Interviewer: One helix of this target shows a phenylalanine among leucines, an oily patch beside a loop rich in charge. What is the protein, and what sits on it?

Designer: It is holo-[acyl-carrier-protein] synthase from Kocuria, an enzyme that attaches the phosphopantetheine arm to acyl carrier protein. The binder is a nanobody. Everything here is computed: the structures are models, and each outcome is a predicted change in binding, not something measured at the bench.

Interviewer: Here are the sequences, each numbered straight along its chain rather than by an antibody scheme.
Target: MTVREPQAELVRVGVDLVETEKLARLAERFPDRLLDLFTAAELAYALRGGRRKGERLAARFAAKEAAFKALGTGMSRGVGWTEIGIERELSGRPRLELTGRAAATAARLGLTGADVSLSHTRDYAIAHVVLYAAASERGTTAAPAPPCGPSRWGAPVPDAPAATTTS
Starting binder: QVQLQESGGGLVQAGGSLRLSCAASGRTDLITRMGWYRQAPGKERELVATIIWDGRANYADSVRGRFTIARDNAKNTVYLQMNSLNPEDTAVYYCNAPYLNTRDFTLEDYWGQGTQVTVSS

Predicted structure:
């Protein structure tokens, strides 16, 4: 019996295309609903965009939709919009961050890494999300499973810099 | 196209506890926020608590520290744990889900039929 060769990495993909004007109109018509969809960090970045606010919101929204598709889930399966966040590295490169139920779902699927690419014009934003199992490590999650009861959700956000986006 | 069904109401003595449940069905993939409102006879409907899909919760001052809202996203269900009830908490409690249609970004409010909570002294 020979040693089995390593399996190819598990890969799951999602893509989404969003009109920037629709997100600009959402921000104008229902500004109090933006925190339902976006983290505070995402909103701070988008709102600094001036005329590009719609593009920034649309790119983040498309990234969340793409991530739902890659996970094969969404709010109907308990994953919320802000459990998928888009952070920016110092270079400006986008980074996908999963928390809560989104992270737990990724861990259950054996996924250990994520990547995201964003592009937009004045009129459209597109996001492409790739979730994968790294060849050297499998099944390890960077985030805790979501709480089963109300106590964790009713408690103050921890002081750590990544408290809402624990990895 | 969203239906909300409350349960868990009833009669309870002052100082007691109740747990309300609200199950959502239909197009639940677009519900980002759920909450509880209440209406006592002859009064306007008032907010009790809300919870966003990520677990952030807000409470009316009159219930803060006594009531806890939680959600089970896998079951599309929100709960209201009501402790230290007093007669002023007597009301019909309504579940609410503002449905944000993400294709045209319109907002539609959905309400349950209500569940009666009666706190006797």
């Amino acid at each position: 019996m020979t040693v089995r060769e390593p399996q190819a990495e598990l890969v799951r993909v999602g893509v989404d295309l969003v009109e920037t004007e629709k997100l600009a109109r959402l921000a104008e018509r229902f500004p109090d609903r933006l925190l339902d969809l976006f983290t505070a960090a995402e909103l701070a970045y988008a709102l600094r965009g001036g005329r590009r606010k719609g593009e920034r919101l649309a790119a983040r929204f498309a990234a969340k939709e793409a991530a739902f598709k890659a996970l094969g889930t969404g709010m109907s399966r308990g994953v919320g919009w802000t459990e998928i966040g888009i952070e920016r590295e110092l270079s400006g490169r986008p980074r996908l961050e999963l928390t809560g139920r989104a992270a737990a779902t990724a861990a259950r699927l054996g996924l250990t890494g994520a990547d995201v690419s964003l592009s937009h014009t004045r009129d459209y934003a597109i996001a492409h999300v790739v979730l994968y199992a790294a060849a050297s490590e499998r099944g390890t999650t960077a985030a805790p499973a979501p709480p089963c009861g109300p106590s964790r959700w009713g408690a103050p956000v921890p002081d750590a810099p990544a408290a809402t986006t624990t990895s | 196209q969203v239906q909300l069904q409350e349960s868990g109401g009833g009669l309870v003595q002052a100082g007691g506890s109740l747990r309300l449940s609200c199950a959502a069905s239909g197009r639940t993939d677009l519900i980002t926020r759920m909450g509880w409102y209440r209406q006592a006879p002859g009064k306007e409907r008032e907010l009790v608590a809300t919870i966003i899909w990520d677990g952030r919760a807000n409470y009316a001052d009159s219930v803060r520290g006594r009531f806890t809202i939680a959600r089970d996203n896998a079951k599309n269900t929100v709960y209201l744990q009501m402790n230290s009830l007093n007669p002023e908490d007597t009301a019909v409690y309504y579940c609410n889900a503002p449905y944000l249609n993400t294709r045209d970004f319109t907002l539609e409010d959905y309400w349950g039929q209500g569940t009666q909570v009666t706190v006797s002294s």

Designer: That phenylalanine is the target's Phe61, with target Leu23, Leu26 and Leu37 around it. The binder reaches it mainly through CDR3, while CDR1 faces the target's charged Asp32, Arg33 and Asp36. The starting binder is the first reference.

Interviewer: Begin with Phe105Leu, in the binder's CDR3. What does the old side chain do?

Designer: Phe105 packs against target Lys22, Leu23, Leu26 and Phe61. With leucine, predicted binding is unchanged, so the reference stays. Leu105 keeps Lys22, Leu23 and Phe61 but loses Leu26, and the modelled pose shifts. Probably a smaller oily side chain still suits this oily patch.

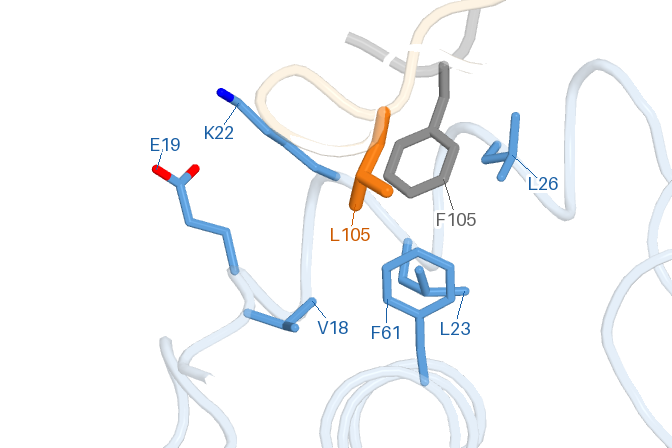
Phe105Leu, with the old side chain in gray, the new one in orange and target residues including Lys22, Leu23, Leu26 and Phe61 in blue. Dashes in these pictures mark polar contacts in a single prediction; a bond that most other predictions lack is treated as absent in the text.

Interviewer: Next is Leu100Tyr, also in CDR3.

Designer: Leu100 rests on target Leu26 and Leu37. The mutant comes out behind in the prediction, and the reference is kept. The model doesn't settle on a placement for Tyr100, so there are no new contacts to read. Tyrosine's extra bulk and polar hydroxyl may fit poorly between leucines.

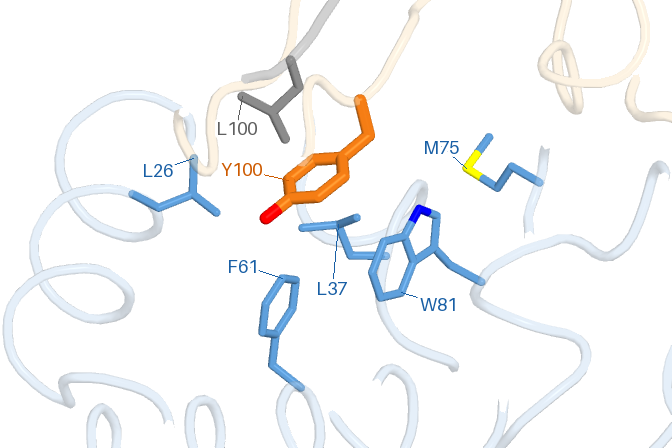
Leu100Tyr near target Leu26, Leu37 and Phe61.

Interviewer: And Arg33Tyr, in CDR1?

Designer: The binder's Arg33 forms a salt bridge with target Asp36 and hydrogen-bonds to the backbone of target Asp32. It also lies close to the target's own Arg33, a like charge. Predicted binding is reduced, and the replacement is dropped. Tyr33 has no reliable position in the model. The likely cost is the positive charge that answers Asp36.

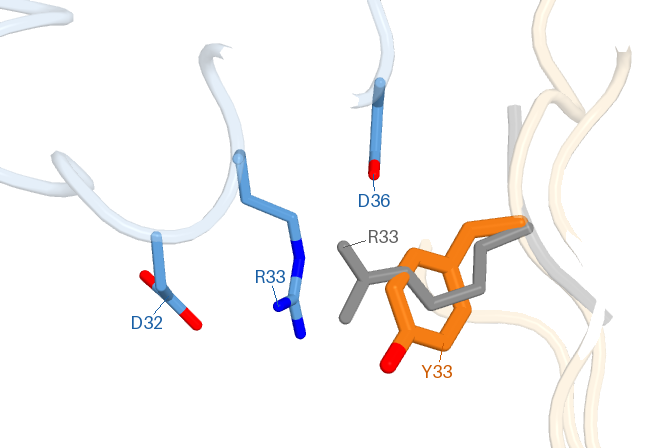
Arg33Tyr, laid onto the earlier design's pose, with target Asp32, Arg33 and Asp36.

Interviewer: What about Thr28Leu, at the start of CDR1?

Designer: Thr28 only grazes target Met75 and Ser76. Predicted binding is unchanged, and the reference stands. Leu28 makes no lasting contact with the target, which fits a position at the rim of the interface.

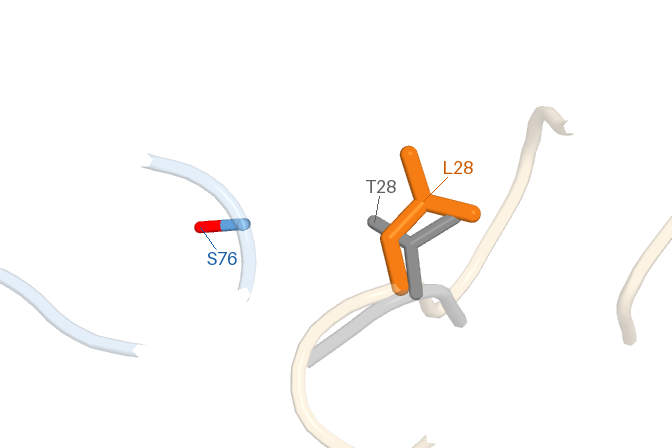
Thr28Leu beside target Ser76.

Interviewer: Position 105 again, this time Phe105Arg.

Designer: The phenylalanine still covers target Lys22, Leu23, Leu26 and Phe61. The arginine mutant comes out behind in the prediction and isn't carried forward. Arg105 can't be placed with any certainty. A positive charge is probably unwelcome in an oily patch that also has Lys22 beside it.

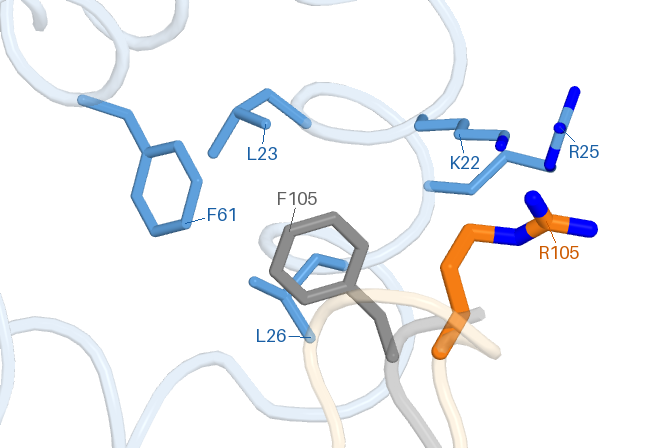
Phe105Arg with target Lys22, Leu23, Leu26 and Phe61.

Interviewer: Now a pair in CDR3: Asp104Thr+Leu107Phe.

Designer: Asp104 has no steady contact with the target, and Leu107 packs on target Phe30 and Arg33. Predicted binding is greatly improved, and this mutant becomes the reference. Thr104 still touches nothing steadily, while Phe107 keeps Phe30 and Arg33 and adds Leu26. The pose shifts too, bringing the binder's Leu100 onto Phe61 and its Thr106 onto Phe30. The larger aromatic ring may explain part of the gain, but the two replacements arrive together and their shares can't be separated.

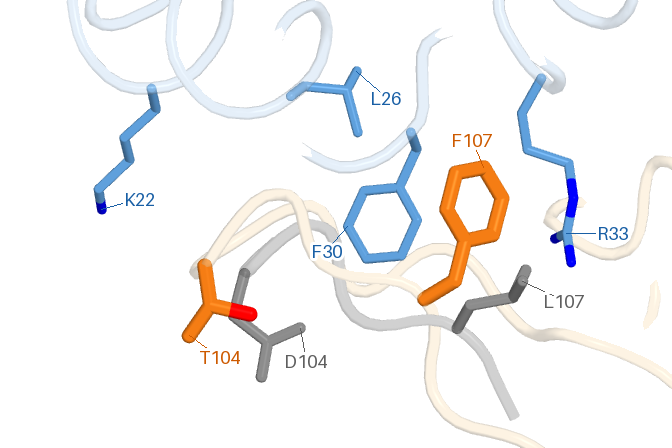
Asp104Thr+Leu107Phe with target Lys22, Leu26, Phe30 and Arg33.

Interviewer: On that new reference, Arg33Trp+Phe105Leu.

Designer: Binder Arg33 still holds its salt bridge to target Asp36 and its hydrogen bond to the backbone of Asp32. Phe105 now reaches target Val18 as well as Lys22, Leu23, Leu26 and Phe61. The double mutant falls far behind in the prediction, and the reference stays. Neither new side chain has a dependable placement. Losing the arginine's charge is a plausible cause, since Phe105Leu alone is neutral on the starting binder, but this pair doesn't isolate it.

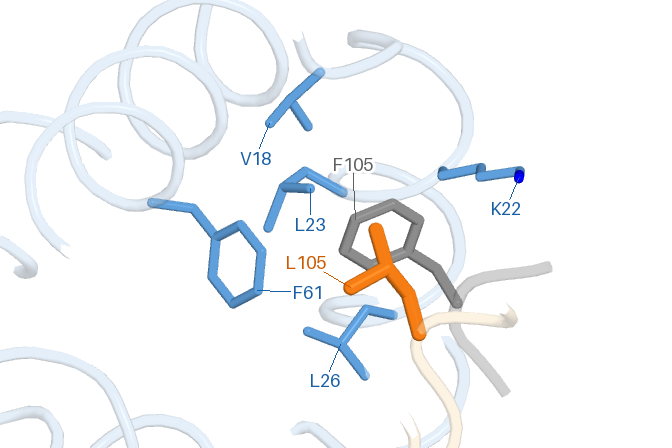
Phe105Leu from the double mutant, with target Val18, Lys22, Leu23, Leu26 and Phe61.

Interviewer: Over to CDR2, with Trp53Tyr.

Designer: Trp53 hydrogen-bonds to the backbone of target Asp36 and packs on Met75, Gly80, Thr82 and Glu83. Predicted binding is unchanged, so the tryptophan remains. Tyr53 packs only on Gly80, but hydrogen-bonds to Thr82 and to the backbones of Trp81 and Thr82. Presumably the new polar contacts offset the lost packing.

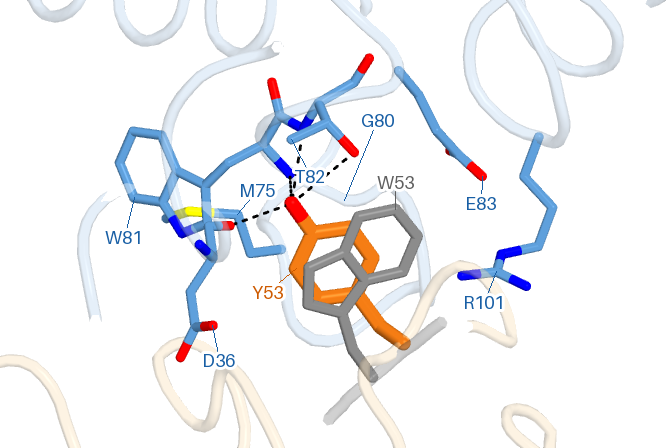
Trp53Tyr with target Asp36, Gly80, Trp81, Thr82 and Glu83.

Interviewer: Leu100Lys, back in CDR3?

Designer: In this reference Leu100 packs on target Leu37 and Phe61. With lysine, predicted binding is greatly reduced, and the leucine is retained. The model leaves Lys100 without a trustworthy position. A charged side chain is likely a poor match for such oily neighbors.

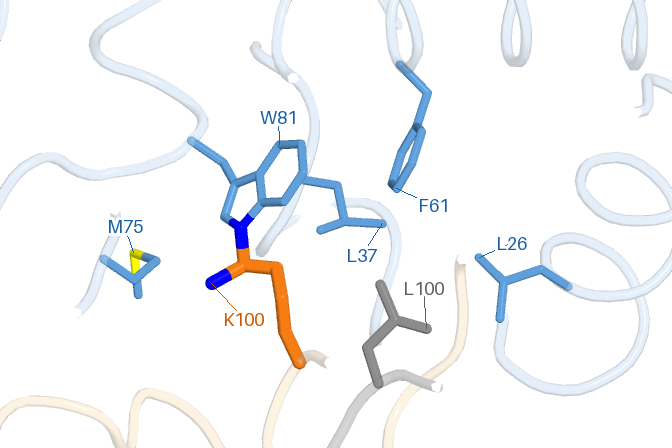
Leu100Lys with target Leu26, Leu37 and Phe61.

Interviewer: Then Phe107Glu, which places an acid near the target's Arg33.

Designer: Phe107 packs on target Leu26, Phe30 and Arg33. The mutant comes out far behind in the prediction, and the reference holds. Glu107 does form a salt bridge with target Arg33, still touches Phe30, and the binder's Thr32 gains a hydrogen bond to Arg33. Yet Leu26 is lost, along with the contacts of binder Pro98 on Arg33, Leu100 on Phe61 and Thr106 on Phe30. One salt bridge probably doesn't repay that much lost packing.

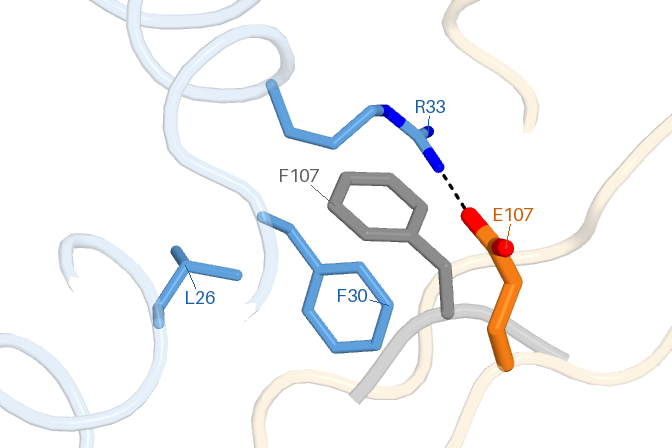
Phe107Glu with target Leu26, Phe30 and Arg33.

Interviewer: Another pair, Ile31Phe+Leu100Met, spanning CDR1 and CDR3.

Designer: Ile31 only brushes target Met75, while Leu100 packs on Leu37 and Phe61. Predicted binding is unchanged, and neither replacement is kept. The pose moves: Phe31 lightly touches Val79 and Arg101, and Met100 packs on Leu26 and Trp81. Binder Trp53 gains Gly100 and Arg101, and Thr102 gains Trp81, but Thr32 loses Asp36 and binder Arg33 loses its hydrogen bond to Asp32. Gains and losses may roughly cancel, though the pair says little about either replacement alone.

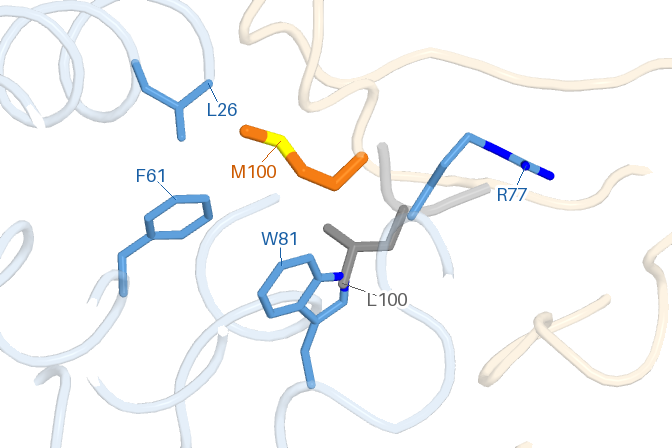
Leu100Met, with the old binder laid onto the new pose, and target Leu26, Phe61, Arg77 and Trp81.

Interviewer: Asp29Gly, in CDR1?

Designer: Asp29 packs on target Met75. Predicted binding is unchanged, and the reference keeps its aspartate. Gly29 makes only faint contact with Met75, Ser76 and Trp81, so this side chain seems to contribute little.

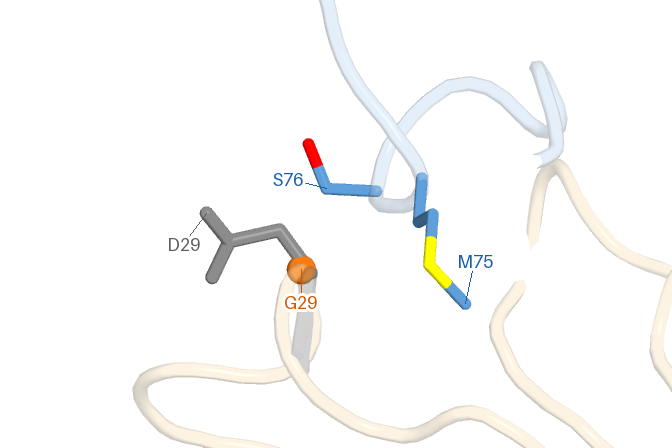
Asp29Gly with target Met75 and Ser76.

Interviewer: And the CDR3 pair Arg103Asp+Phe107Met?

Designer: Arg103 hydrogen-bonds to target Lys22 through its backbone, and Phe107 packs on Leu26, Phe30 and Arg33. This mutant lands far behind in the prediction, leaving the reference in place. Asp103 keeps the backbone hydrogen bond. Met107 keeps Phe30 and Arg33 but loses Leu26, and binder Thr106 lets go of Phe30, while Asn73 gains packing on Gly78. The lost oily contact may matter, but the pair doesn't show which replacement does the harm.

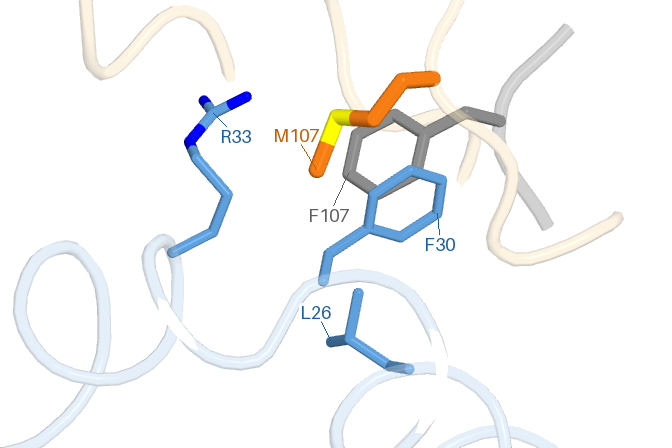
Phe107Met from the double mutant, with target Leu26, Phe30 and Arg33.

Interviewer: Position 53 again, now Trp53Lys.

Designer: Trp53 has the contacts described earlier: the backbone of target Asp36, plus Met75, Gly80, Thr82 and Glu83. Predicted binding is greatly improved, and Trp53Lys joins the reference. Lys53 packs only on Gly80, and its backbone hydrogen-bonds to Arg101. Binder Asn73 gains a hydrogen bond to the backbone of Gly78, while binder Arg33 no longer packs on target Arg33. These contacts don't fully explain so large a gain. Lysine's positive charge may suit a region containing Asp36 and Glu83, though the model shows no salt bridge from it.

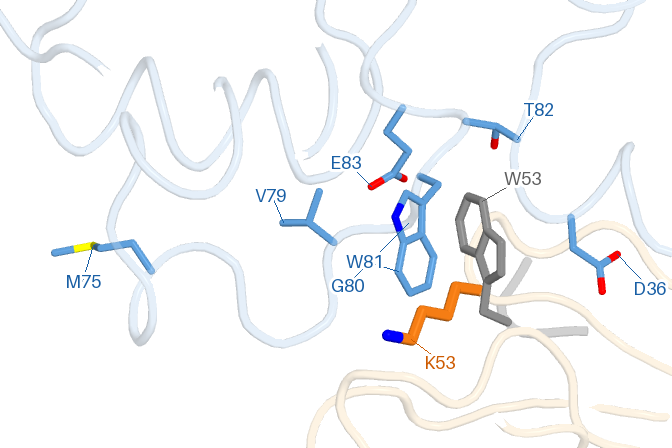
Trp53Lys with target Asp36, Met75, Gly80, Thr82 and Glu83.

Interviewer: Phe107Met by itself, on this reference?

Designer: Phe107 now packs on target Leu26, Phe30, Arg33 and Leu37. Predicted binding is greatly reduced, and the phenylalanine stays. Met107 finds no clear place in the model. Methionine is oily too, so the aromatic ring itself probably matters here.

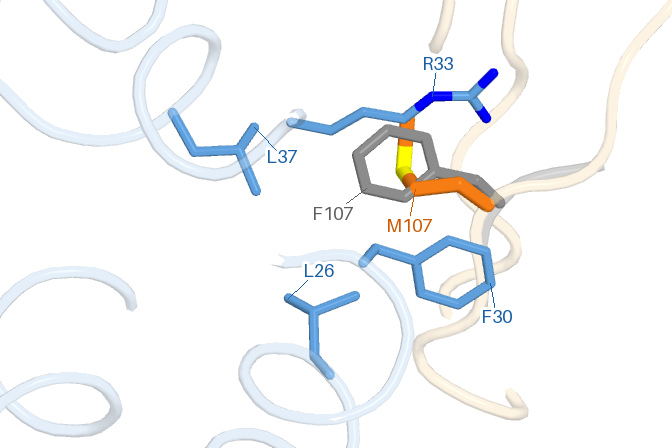
Phe107Met, laid onto the earlier design's pose, with target Leu26, Phe30, Arg33 and Leu37.

Interviewer: And Leu30Ile, in CDR1?

Designer: Leu30 packs on target Trp81. The isoleucine mutant comes out far behind in the prediction, and the reference is unchanged. Ile30 merely skims Met75. Binder Leu100 gains Leu26, but Ile52 loses Asp36, Lys53 loses Gly80, and Asp54 loses its hydrogen bond to Thr82. The two side chains are equally oily and equal in size, so the difference probably lies in their shape.

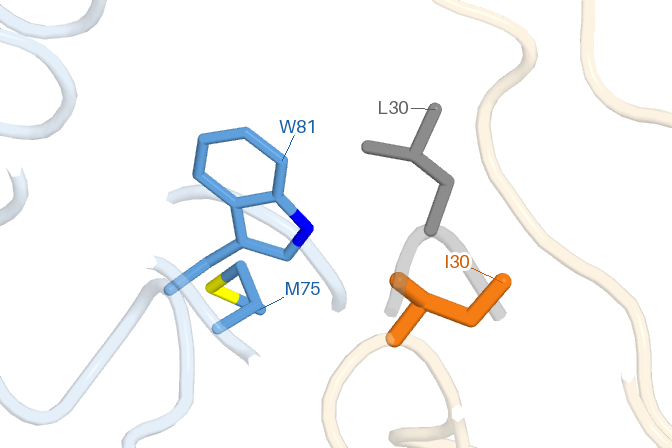
Leu30Ile with target Met75 and Trp81.

Interviewer: Which design leads once all of these are weighed?

Designer: The starting binder carrying Trp53Lys+Asp104Thr+Leu107Phe. It comes out far ahead of the start in the prediction; whether it binds in reality is unknown.
Final binder: QVQLQESGGGLVQAGGSLRLSCAASGRTDLITRMGWYRQAPGKERELVATIIKDGRANYADSVRGRFTIARDNAKNTVYLQMNSLNPEDTAVYYCNAPYLNTRTFTFEDYWGQGTQVTVSS

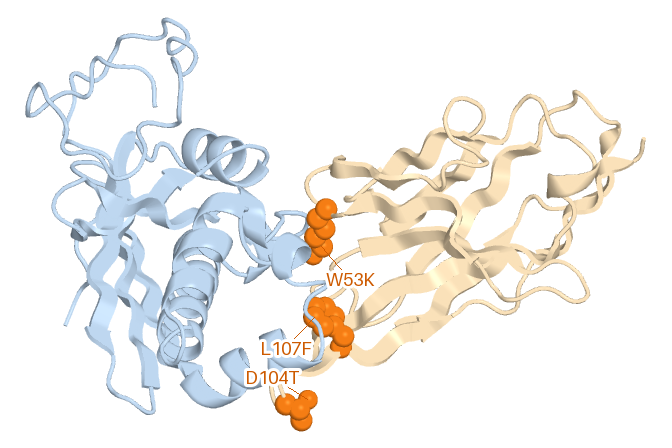
The whole final complex, target in pale blue and binder in pale orange, with the side chains that differ from the start as orange spheres.

Interviewer: So what does this target want from a binder?

Designer: The predictions favor an oily CDR3 over target Leu23, Leu26, Leu37 and Phe61. At binder position 105, phenylalanine serves and leucine matches it on the starting binder, while arginine is disfavored. Position 100 favors leucine over tyrosine or lysine; methionine is tolerated, at least alongside Ile31Phe. Position 107, facing target Phe30 and Arg33, favors phenylalanine: methionine and glutamate both fare much worse, though the gain over leucine is seen only together with Asp104Thr.

In CDR1, the predictions favor arginine at 33 to pair with target Asp36. Tyrosine does worse there, and so does tryptophan, though that one is tested only with Phe105Leu. Leucine at 30 is favored over isoleucine against Trp81. In CDR2, lysine at 53 is favored over tryptophan or tyrosine, for reasons the contacts leave partly open. Positions 28 and 29 look permissive, and the effect of Arg103Asp remains unresolved. Above all, the predictions advise against putting charge into the oily patch or giving up the arginine that answers Asp36.